Side-chain changes in a minibinder against an HTH AsnC-type domain-containing protein

A leucine near the end of the target's chain sat where the binder's second helix, the following loop and a short strand all converged. The target was an HTH AsnC-type domain-containing protein from Alphaproteobacteria, possibly a single domain of it, and the binder was a 93-residue miniprotein. All structures and binding effects described here came from computation, and none was measured.

Target sequence: MELADRIGLSPTPCGRRVKRLEDEGVILGYAARIDPAALGQNISVLVSVRLARHGPEGTDQFLATIADRPEVTECLLVTGNIDFMLRVWVSDIEALGTFIRDVLQSIPAVAETTTMVILKQGAR

Starting binder: SSIRERIEENLAKIEELKEEIEEAMEAGEDPSELLEEFHLLLLEVIFDFQEEFGEELDEDVVLSIPDGYSNPAEPLENMTEIYEFLKERVENQ

In silico complex, binder last:
């Protein structure tokens, strides 16, 4: 209904087209993209994480803990010398330090973390 | 700008901290609290630098800071390299 009002189509034909796309799996869902800075999350870092133990138990423990943290907007399981790459947003440096010490480094499976600050990324 | 002034003040504090850390290590004392202070001040400078000068950099730059230490000499060296990078850029602006 709301989409039809914005573009002037009758509600019935527009509604059937959107529903068909959803049923066919072409539209997977709807979401707003929000700039974290607008919510007071002014600092963004990447944090690499290495676990002390290899295997699904340590991975599951880590992921369960991170799943509850709104500061973490991305968590990538990677290959190589580290196990995860996180994107972390916080309000200020004190909050970053607290998150690293009290959330990440308090997880028993975590052996090491490294904070990475991107000063400049890619040409535009 | 006031951000540039804050950067310069914190770089001066880092220089003093660096000397204190080196003296503590030579004396066989535990530098852990001083290294933590260096780490936090360095992060403040990094983010202030990103805000004030990030767009003026000629190349992509990523600064990596280990969040813990088992050997204090290694993080001191890594953080000092970052400090020198930032100090030089601020002086040349």
């Amino acid at each position: 209904m709301e989409l039809a009002d914005r573009i002037g189509l009758s509600p019935t034909p527009c509604g059937r087209r959107v529903k068909r796309l959803e049923d066919e799996g072409v539209i997977l869902g709807y979401a707003a993209r929000i700039d974290p800075a607008a919510l007071g999350q002014n600092i963004s870092v990447l944090v690499s994480v290495r676990l002390a133990r290899h295997g699904p138990e340590g991975t599951d423990q880590f992921l369960a803990t991170i799943a509850d943290r709104p500061e973490v907007t991305e968590c990538l399981l990677v290959t190589g010398n580290i196990d995860f790459m996180l994107r972390v947003w916080v309000s200020d440096i004190e909050a970053l330090g607290t998150f690293i010490r009290d959330v990440l480094q308090s997880i028993p499976a975590v052996a090491e973390t490294t904070t990475m600050v991107i000063l400049k990324q890619g040409a535009r | 700008s006031s951000i540039r002034e804050r950067i310069e003040e914190n770089l001066a504090k880092i220089e003093e901290l660096k000397e204190e850390i080196e003296e503590a290590m030579e004396a066989g004392e535990d530098p852990s609290e001083l290294l933590e202070e260096f780490h936090l001040l360095l992060l403040e400078v990094i983010f202030d630098f990103q805000e004030e000068f990030g767009e003026e950099l000629d190349e992509d730059v990523v600064l990596s800071i280990p969040d813990g230490y088992s050997n204090p000499a290694e993080p001191l060296e890594n953080m000092t390299e970052i400090y020198e990078f930032l100090k030089e850029r601020v002086e040349n602006q």

In the starting model, the binder's strand paired with the target strand from Thr115 to Leu119, while its second helix covered target Ile43, Val45, Ile93, Val117 and Leu119. Just past the strand, binder Asp67 hydrogen bonded to a run of target threonines. Each step changed the best binder so far, called the baseline.

Step 1. Swapping in L43S+G54K gave a weaker predicted binder. In the binder's second helix, Leu43 had rested against target Ile93, and Gly54 had only grazed target Leu119 and Lys120. The variant could not be placed reliably on the target. Loss of nonpolar cover over Ile93 was a plausible cause, although the lysine could also have contributed. The starting design remained the baseline.

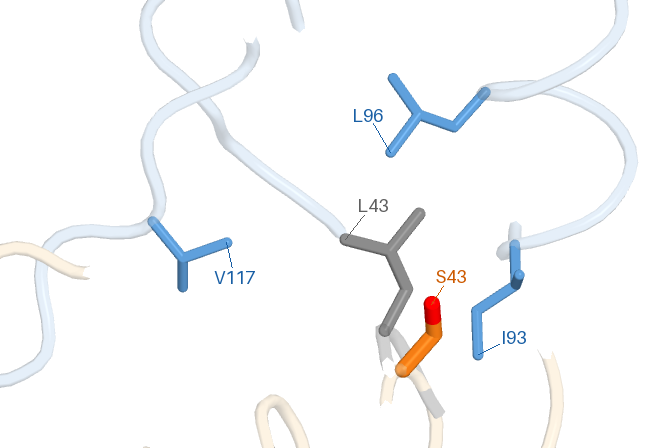
L43S beside target Ile93, Leu96 and Val117, with the old side chain gray, the new one orange and target residues blue. These views use one predicted model apiece and draw its polar contacts as dashes; the text goes by what most predictions agree on, which may be fewer bonds.

Step 2. Under the F47Y variant, interaction with the target was predicted to be disfavoured. Binder Phe47 had reached from the helix into the patch of target Ile43, Val45, Ile93 and Val117, and with tyrosine no dependable binding arrangement emerged. The added hydroxyl may have been hard to accommodate among these nonpolar groups, at least in this background. The change was dropped.

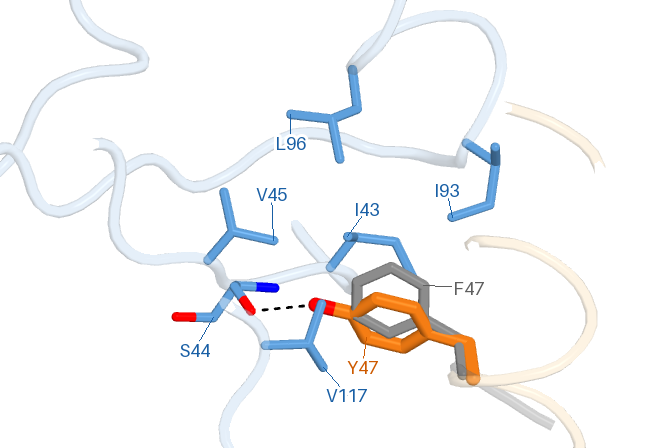
F47Y among target Ile43, Ser44, Val45, Ile93 and Val117.

Step 3. L40D+I65V on the target: a probable improvement, as modelled. On the binder helix, Leu40 had hardly reached target Ile93, whereas Asp40 formed a salt bridge with target Arg101, and binder Glu36 settled against the same arginine. On the strand, Val65 kept the backbone hydrogen bond to target Thr115, and binder Val62 gained contact with target Met116. The new charge pair seemed the likelier explanation, but neither change was tested alone. Both entered the baseline.

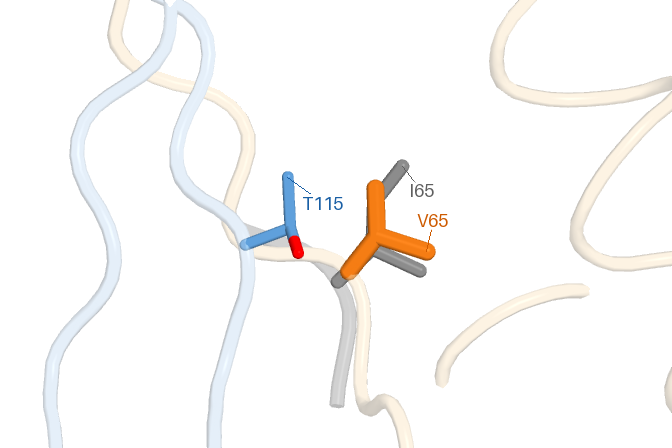
I65V next to target Thr115.

Step 4. With G68S swapped in, the design ended up a stronger predicted binder. Gly68, in the loop after the binder strand, had only brushed target Gln105. Serine hydrogen bonded to that glutamine and lay against target Glu112. These additions apparently outweighed the contacts that binder Asp60 and Val61 lost with target Lys120 through Gly122. Ser68 was carried forward.

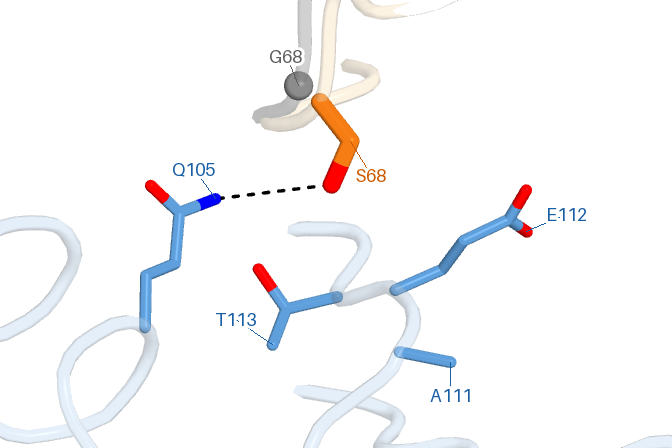
G68S with target Gln105, Ala111, Glu112 and Thr113.

Step 5. Under S64W+S68H, modelled binding was strongly disfavoured. On the binder strand, Trp64 leaned on target Thr114 and Met116, which serine had scarcely touched. His68 bonded to the backbone of target Ala111 and still touched Gln105, but lacked serine's hydrogen bond to that glutamine and its contact with Glu112. Either ring might have been too bulky for its place, and neither was kept.

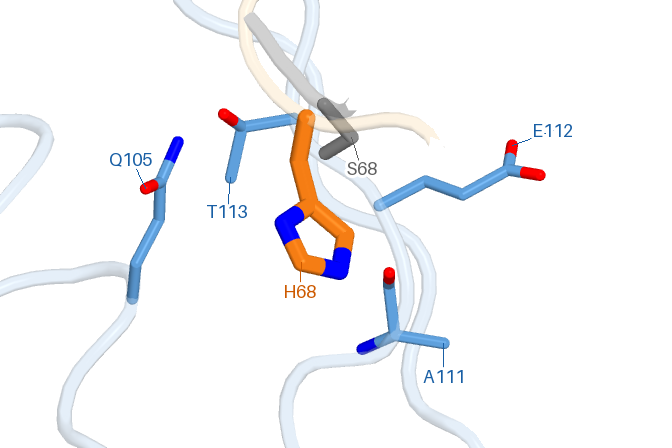
S68H with target Gln105, Ala111, Glu112 and Thr113.

Step 6. D40E+E59S was computed to be a probable impairment. Glu40 made no lasting contact where Asp40 had paired with target Arg101, and binder Glu36 also left the arginine. Loop position 59 only skimmed target Lys120 before and after. This suggested that the salt bridge depended on side-chain length as well as charge. The baseline stood.

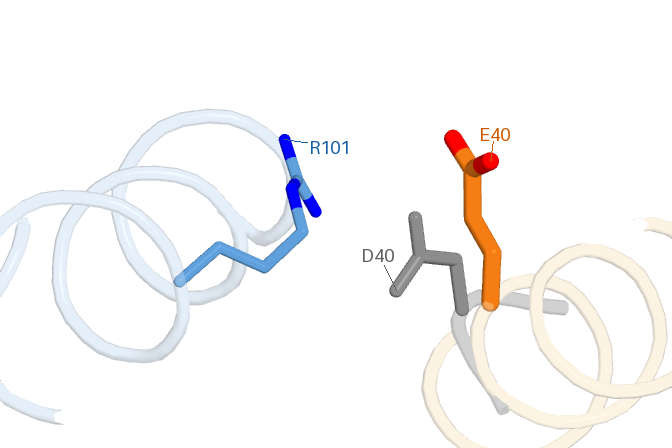
D40E near target Arg101.

Step 7. Swapping in E36L+V65I weakened predicted binding. Leu36 on the helix still touched target Arg101, and Ile65 kept the backbone bond to target Thr115. However, binder Asp67 lost its hydrogen bond to the target Thr114 backbone, and Ser68 lost its bond to target Gln105. Removing an acid beside the arginine, or nudging the loop with a larger strand residue, could each have been responsible. Both changes were discarded.

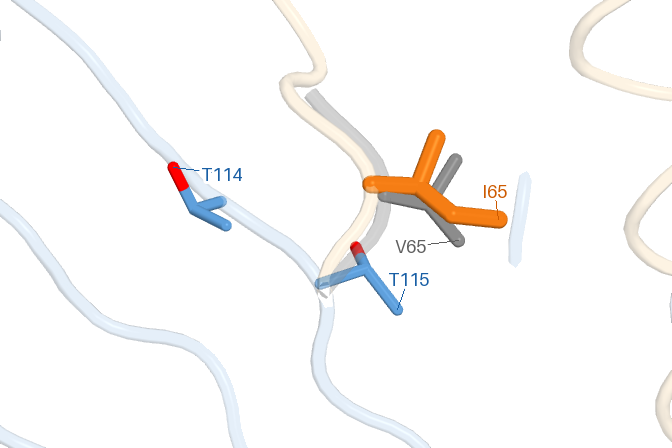
V65I beside target Thr114 and Thr115.

Step 8. Under Q50R+L63R, the interaction was predicted to be heavily disfavoured. Helix residue Gln50 and strand residue Leu63 had both pressed against target Leu119, and Gln50 had also bonded to the target Ile118 backbone. The variant yielded no trustworthy complex and was set aside. Placing two long, positive side chains around a nonpolar residue was probably costly, though their shares could not be separated.

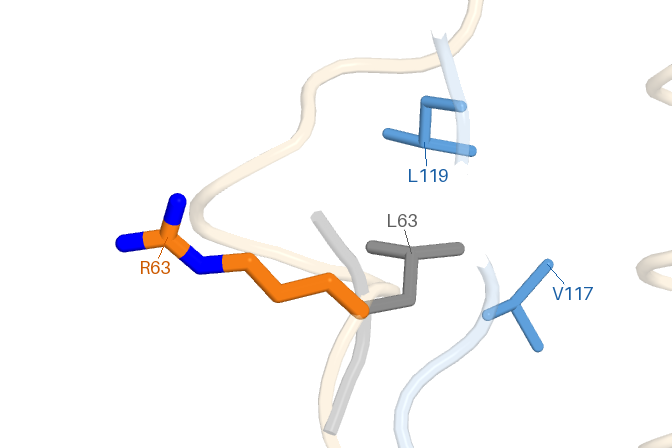
L63R beside target Val117 and Leu119.

Step 9. F47Y+L57Q on the target: a probable wash in the prediction. This time Tyr47 kept phenylalanine's nonpolar contacts and added a hydrogen bond to the target Ser44 backbone. In the binder loop, Gln57 stayed on target Leu119 but let go of Lys120. Gains and losses may have cancelled, and the contrast with step 2 suggested that tolerance for tyrosine depended on the surrounding sequence. The baseline was unchanged.

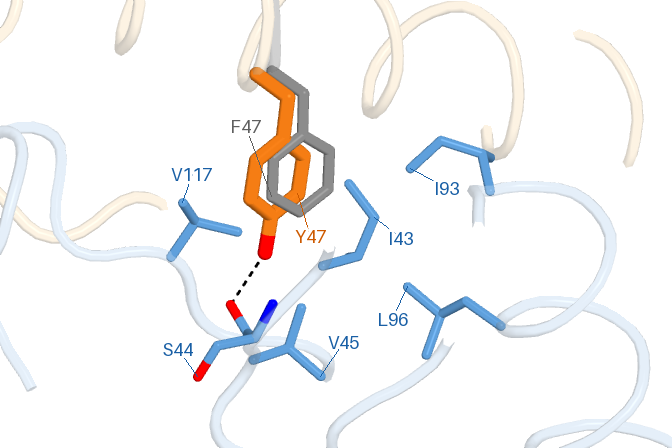
F47Y with target Ile43, Ser44, Val45, Ile93 and Val117.

Step 10. With G54L+L63A swapped in, the design became a much weaker predicted binder. Leu54 gained contact with target Lys120. Ala63 preserved the backbone bond to target Val117 but no longer reached Leu119, which binder Phe49 also lost. Binder Asp60 and Val61 regained contacts with the target's tail, so uncovering Leu119 looked the more likely cause, without excluding harm from Leu54. The pair was rejected.

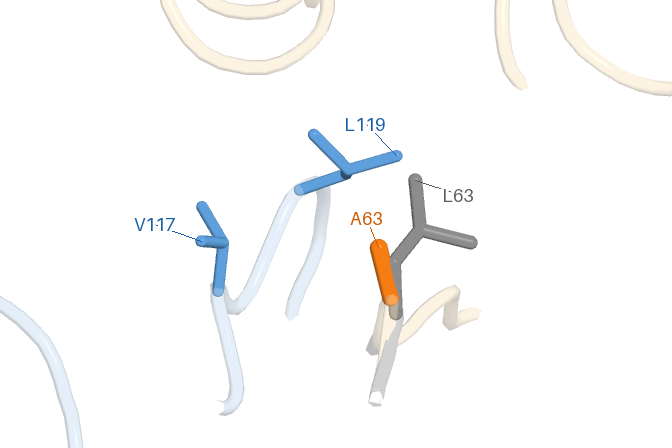
L63A beside target Val117 and Leu119.

Step 11. Under L63F+S70N, predicted interaction with the target was favoured. Phe63 retained both the backbone bond to target Val117 and the contact with Leu119, which binder Ile46 now touched too. Binder Gln50 shifted its hydrogen bonding from the backbone of target Ile118 to that of Lys120 and Ala123, while binder Leu57 released Lys120. Loop position 70 had no persistent target contact in either form, so the larger ring was the likelier source of the rearrangement. Both changes joined the baseline.

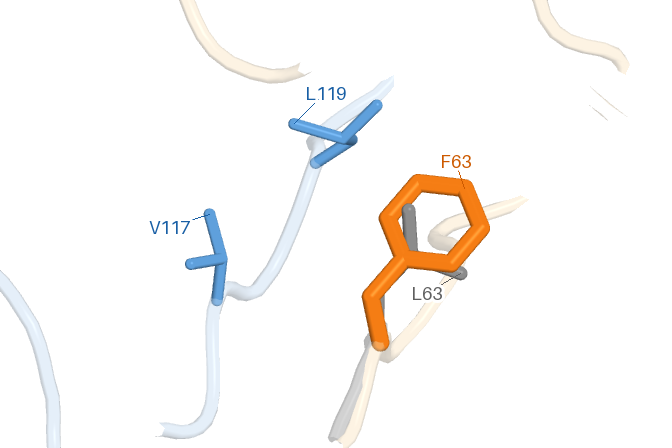
L63F beside target Val117 and Leu119.

Step 12. Swapping in S68N left predicted binding much like the baseline's. Asn68 kept serine's hydrogen bond to target Gln105 and its contact with Glu112, and added bonds to the target backbone at Ala111 and Thr113. The extra bonds brought no clear benefit, perhaps because polar groups must give up water to form them. Ser68 stayed.

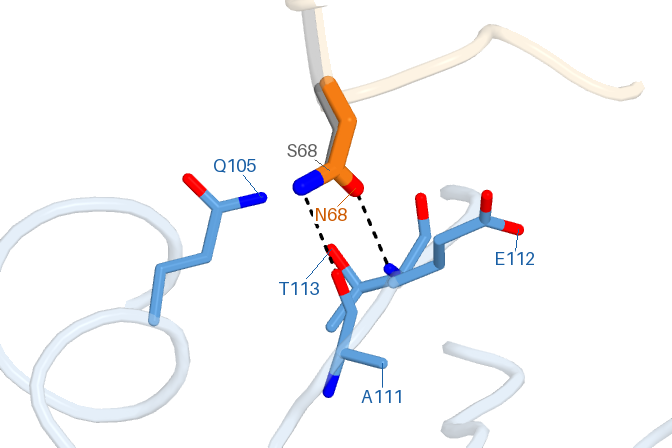
S68N with target Gln105, Ala111, Glu112 and Thr113.

Step 13. E36L+P66L on the target: a probable large impairment, by computation. Binder Glu36 had by now formed its own salt bridge with target Arg101, which leucine could not make. Pro66, on the binder strand, had only lightly touched target Thr113 and Thr114, but its rigid ring may have helped position neighbouring Asp67. With no reliable complex to inspect, both explanations remained open. Neither change was retained.

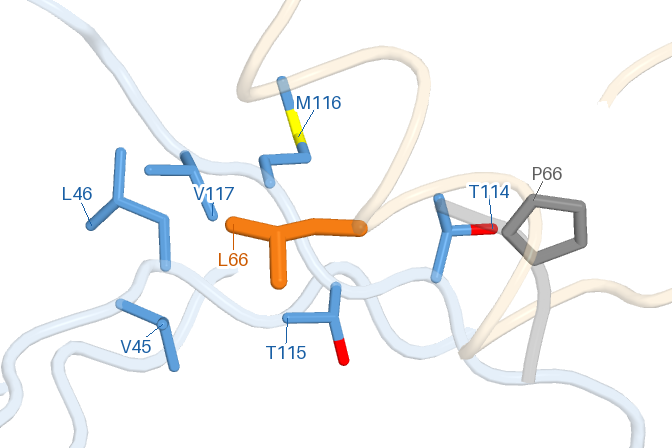
P66L, laid onto the earlier design's pose, near target Val45, Thr114, Thr115 and Met116.

Step 14. Under Q50R alone, modelled interaction was disfavoured. Arg50 still lay against target Leu119, but bonded to the backbone of Ile118 in place of Lys120 and Ala123. Binder Ile46 lost target Leu119, and binder Gly54 and Glu55 lost target Gly122. Glutamine seemed better sized to hold the target's tail against the helix, and it was kept. The milder setback than in step 8 hinted that L63R had added harm there, although the baselines differed.

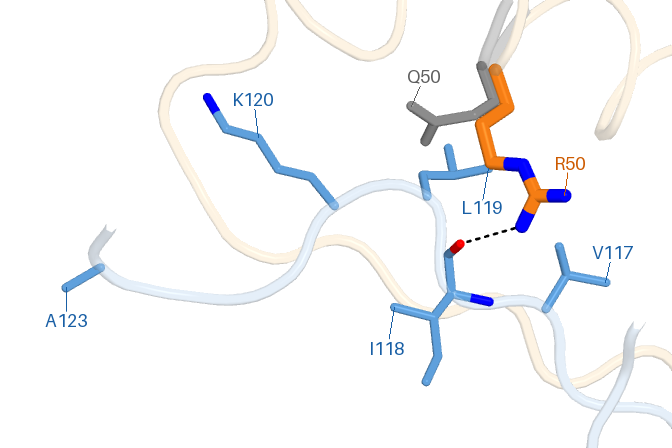
Q50R with target Ile118, Leu119, Lys120 and Ala123.

Step 15. E52V was predicted to be a wash. Neither glutamate nor valine at this helix position made sustained contact with the target, which probably explained why exchanging an acid for a nonpolar group mattered so little. Binder Gln50 lost its bond to the target Ala123 backbone without evident cost. The baseline kept Glu52.

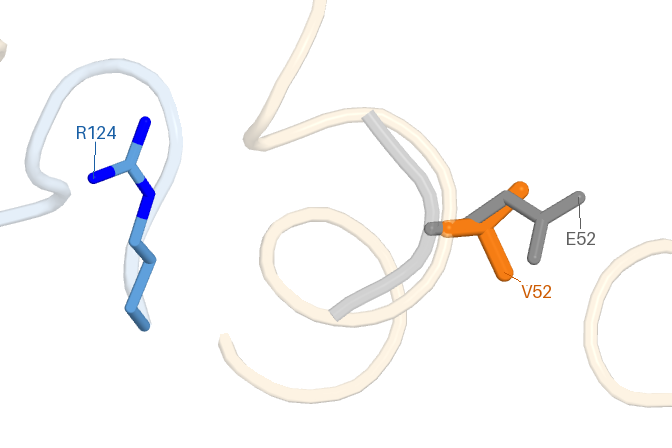
E52V with target Arg124.

Step 16. Swapping in L43V+S68G produced a far weaker predicted binder. Leu43 had spanned target Ile93 and Thr115, and Ser68 had engaged target Gln105 and Glu112. The variant found no convincing position on the target. Glycine undid the change that had helped in step 4, and valine, shorter and less suited to a helix than leucine, may have compounded the loss. Both were dropped.

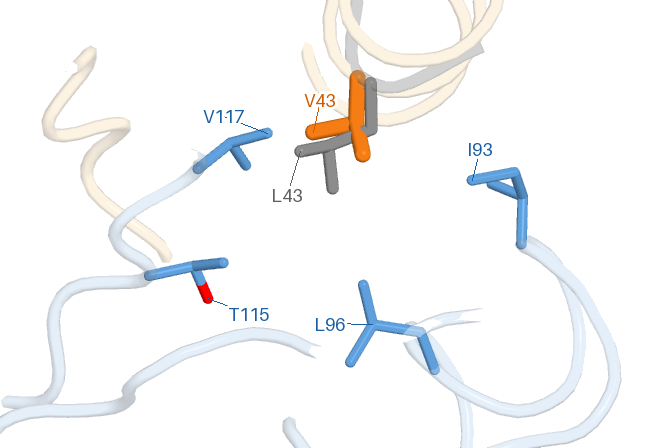
L43V among target Ile93, Leu96, Thr115 and Val117.

Step 17. Under E36Q+D40Q, binding was expected to be disfavoured. Replacing the helix acids with neutral amides removed their salt bridges to target Arg101. Gln36 merely grazed the arginine, and Gln40 only brushed target Ile93 and Glu94. Farther along the helix, Ile46 lost target Leu119 and Gln50 lost its bonds to the target's tail. The result supported a role for negative charge here, and the acids were retained.

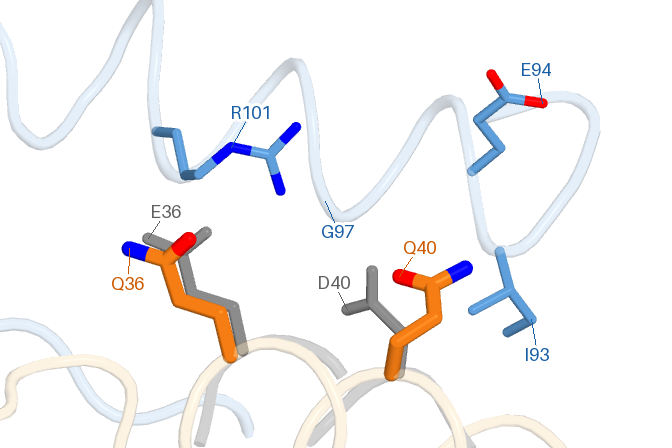
E36Q+D40Q with target Ile93, Glu94, Gly97 and Arg101.

Step 18. D67T on the target: a probable severe impairment, as modelled. Binder loop residue Asp67 had nestled against target Ile100, Thr113 and Thr114, hydrogen bonding to the side chains of Thr113 and Thr115 and to the backbone along that stretch. With threonine, no credible complex was obtained. A lone hydroxyl presumably could not replace a carboxylate accepting hydrogen bonds from several directions. Asp67 stayed.

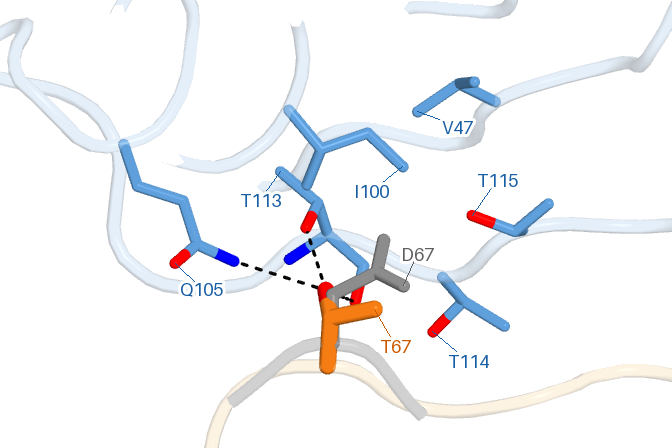
D67T among target Ile100, Gln105, Thr113, Thr114 and Thr115.

The best design overall was the baseline set in step 11, carrying L40D+L63F+I65V+G68S+S70N. Its interface was modelled with confidence, and its predicted binding was far better than that of the start.

Final binder: SSIRERIEENLAKIEELKEEIEEAMEAGEDPSELLEEFHDLLLEVIFDFQEEFGEELDEDVVFSVPDSYNNPAEPLENMTEIYEFLKERVENQ

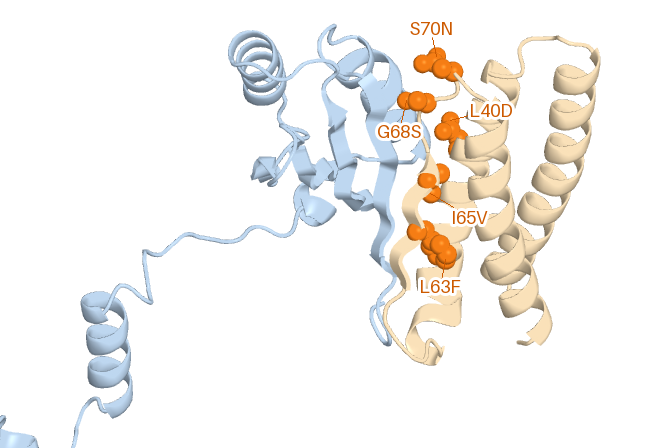
The whole final complex, with the target pale blue, the binder pale orange and side chains that differ from the start as orange spheres.

The predictions favoured a binder that paired with the target's Thr115 to Leu119 strand through the backbone of positions 61, 63 and 65, and covered the adjoining nonpolar surface with large hydrophobic side chains. Binder Leu43 and Phe47 served around target Ile93, while Ile46, Phe49, Leu57 and Phe63 gathered around target Leu119. The preferred polar residues were aspartate at 67 for the target's threonines, glutamine at 50 for its tail, serine or asparagine at 68 for its Gln105, and glutamate at 36 with aspartate at 40 for its Arg101. Binder positions 52 and 70 lay off the interface and appeared tolerant.

Single changes argued against threonine at 67, arginine at 50 and glycine at 68, and tyrosine at 47 offered no predicted gain in either background. Paired changes warned, less directly, against shrinking 43 or 63, charging 63, lengthening the acid at 40, neutralising the acids facing target Arg101, replacing Pro66, or adding bulk at 54, 64 and 68.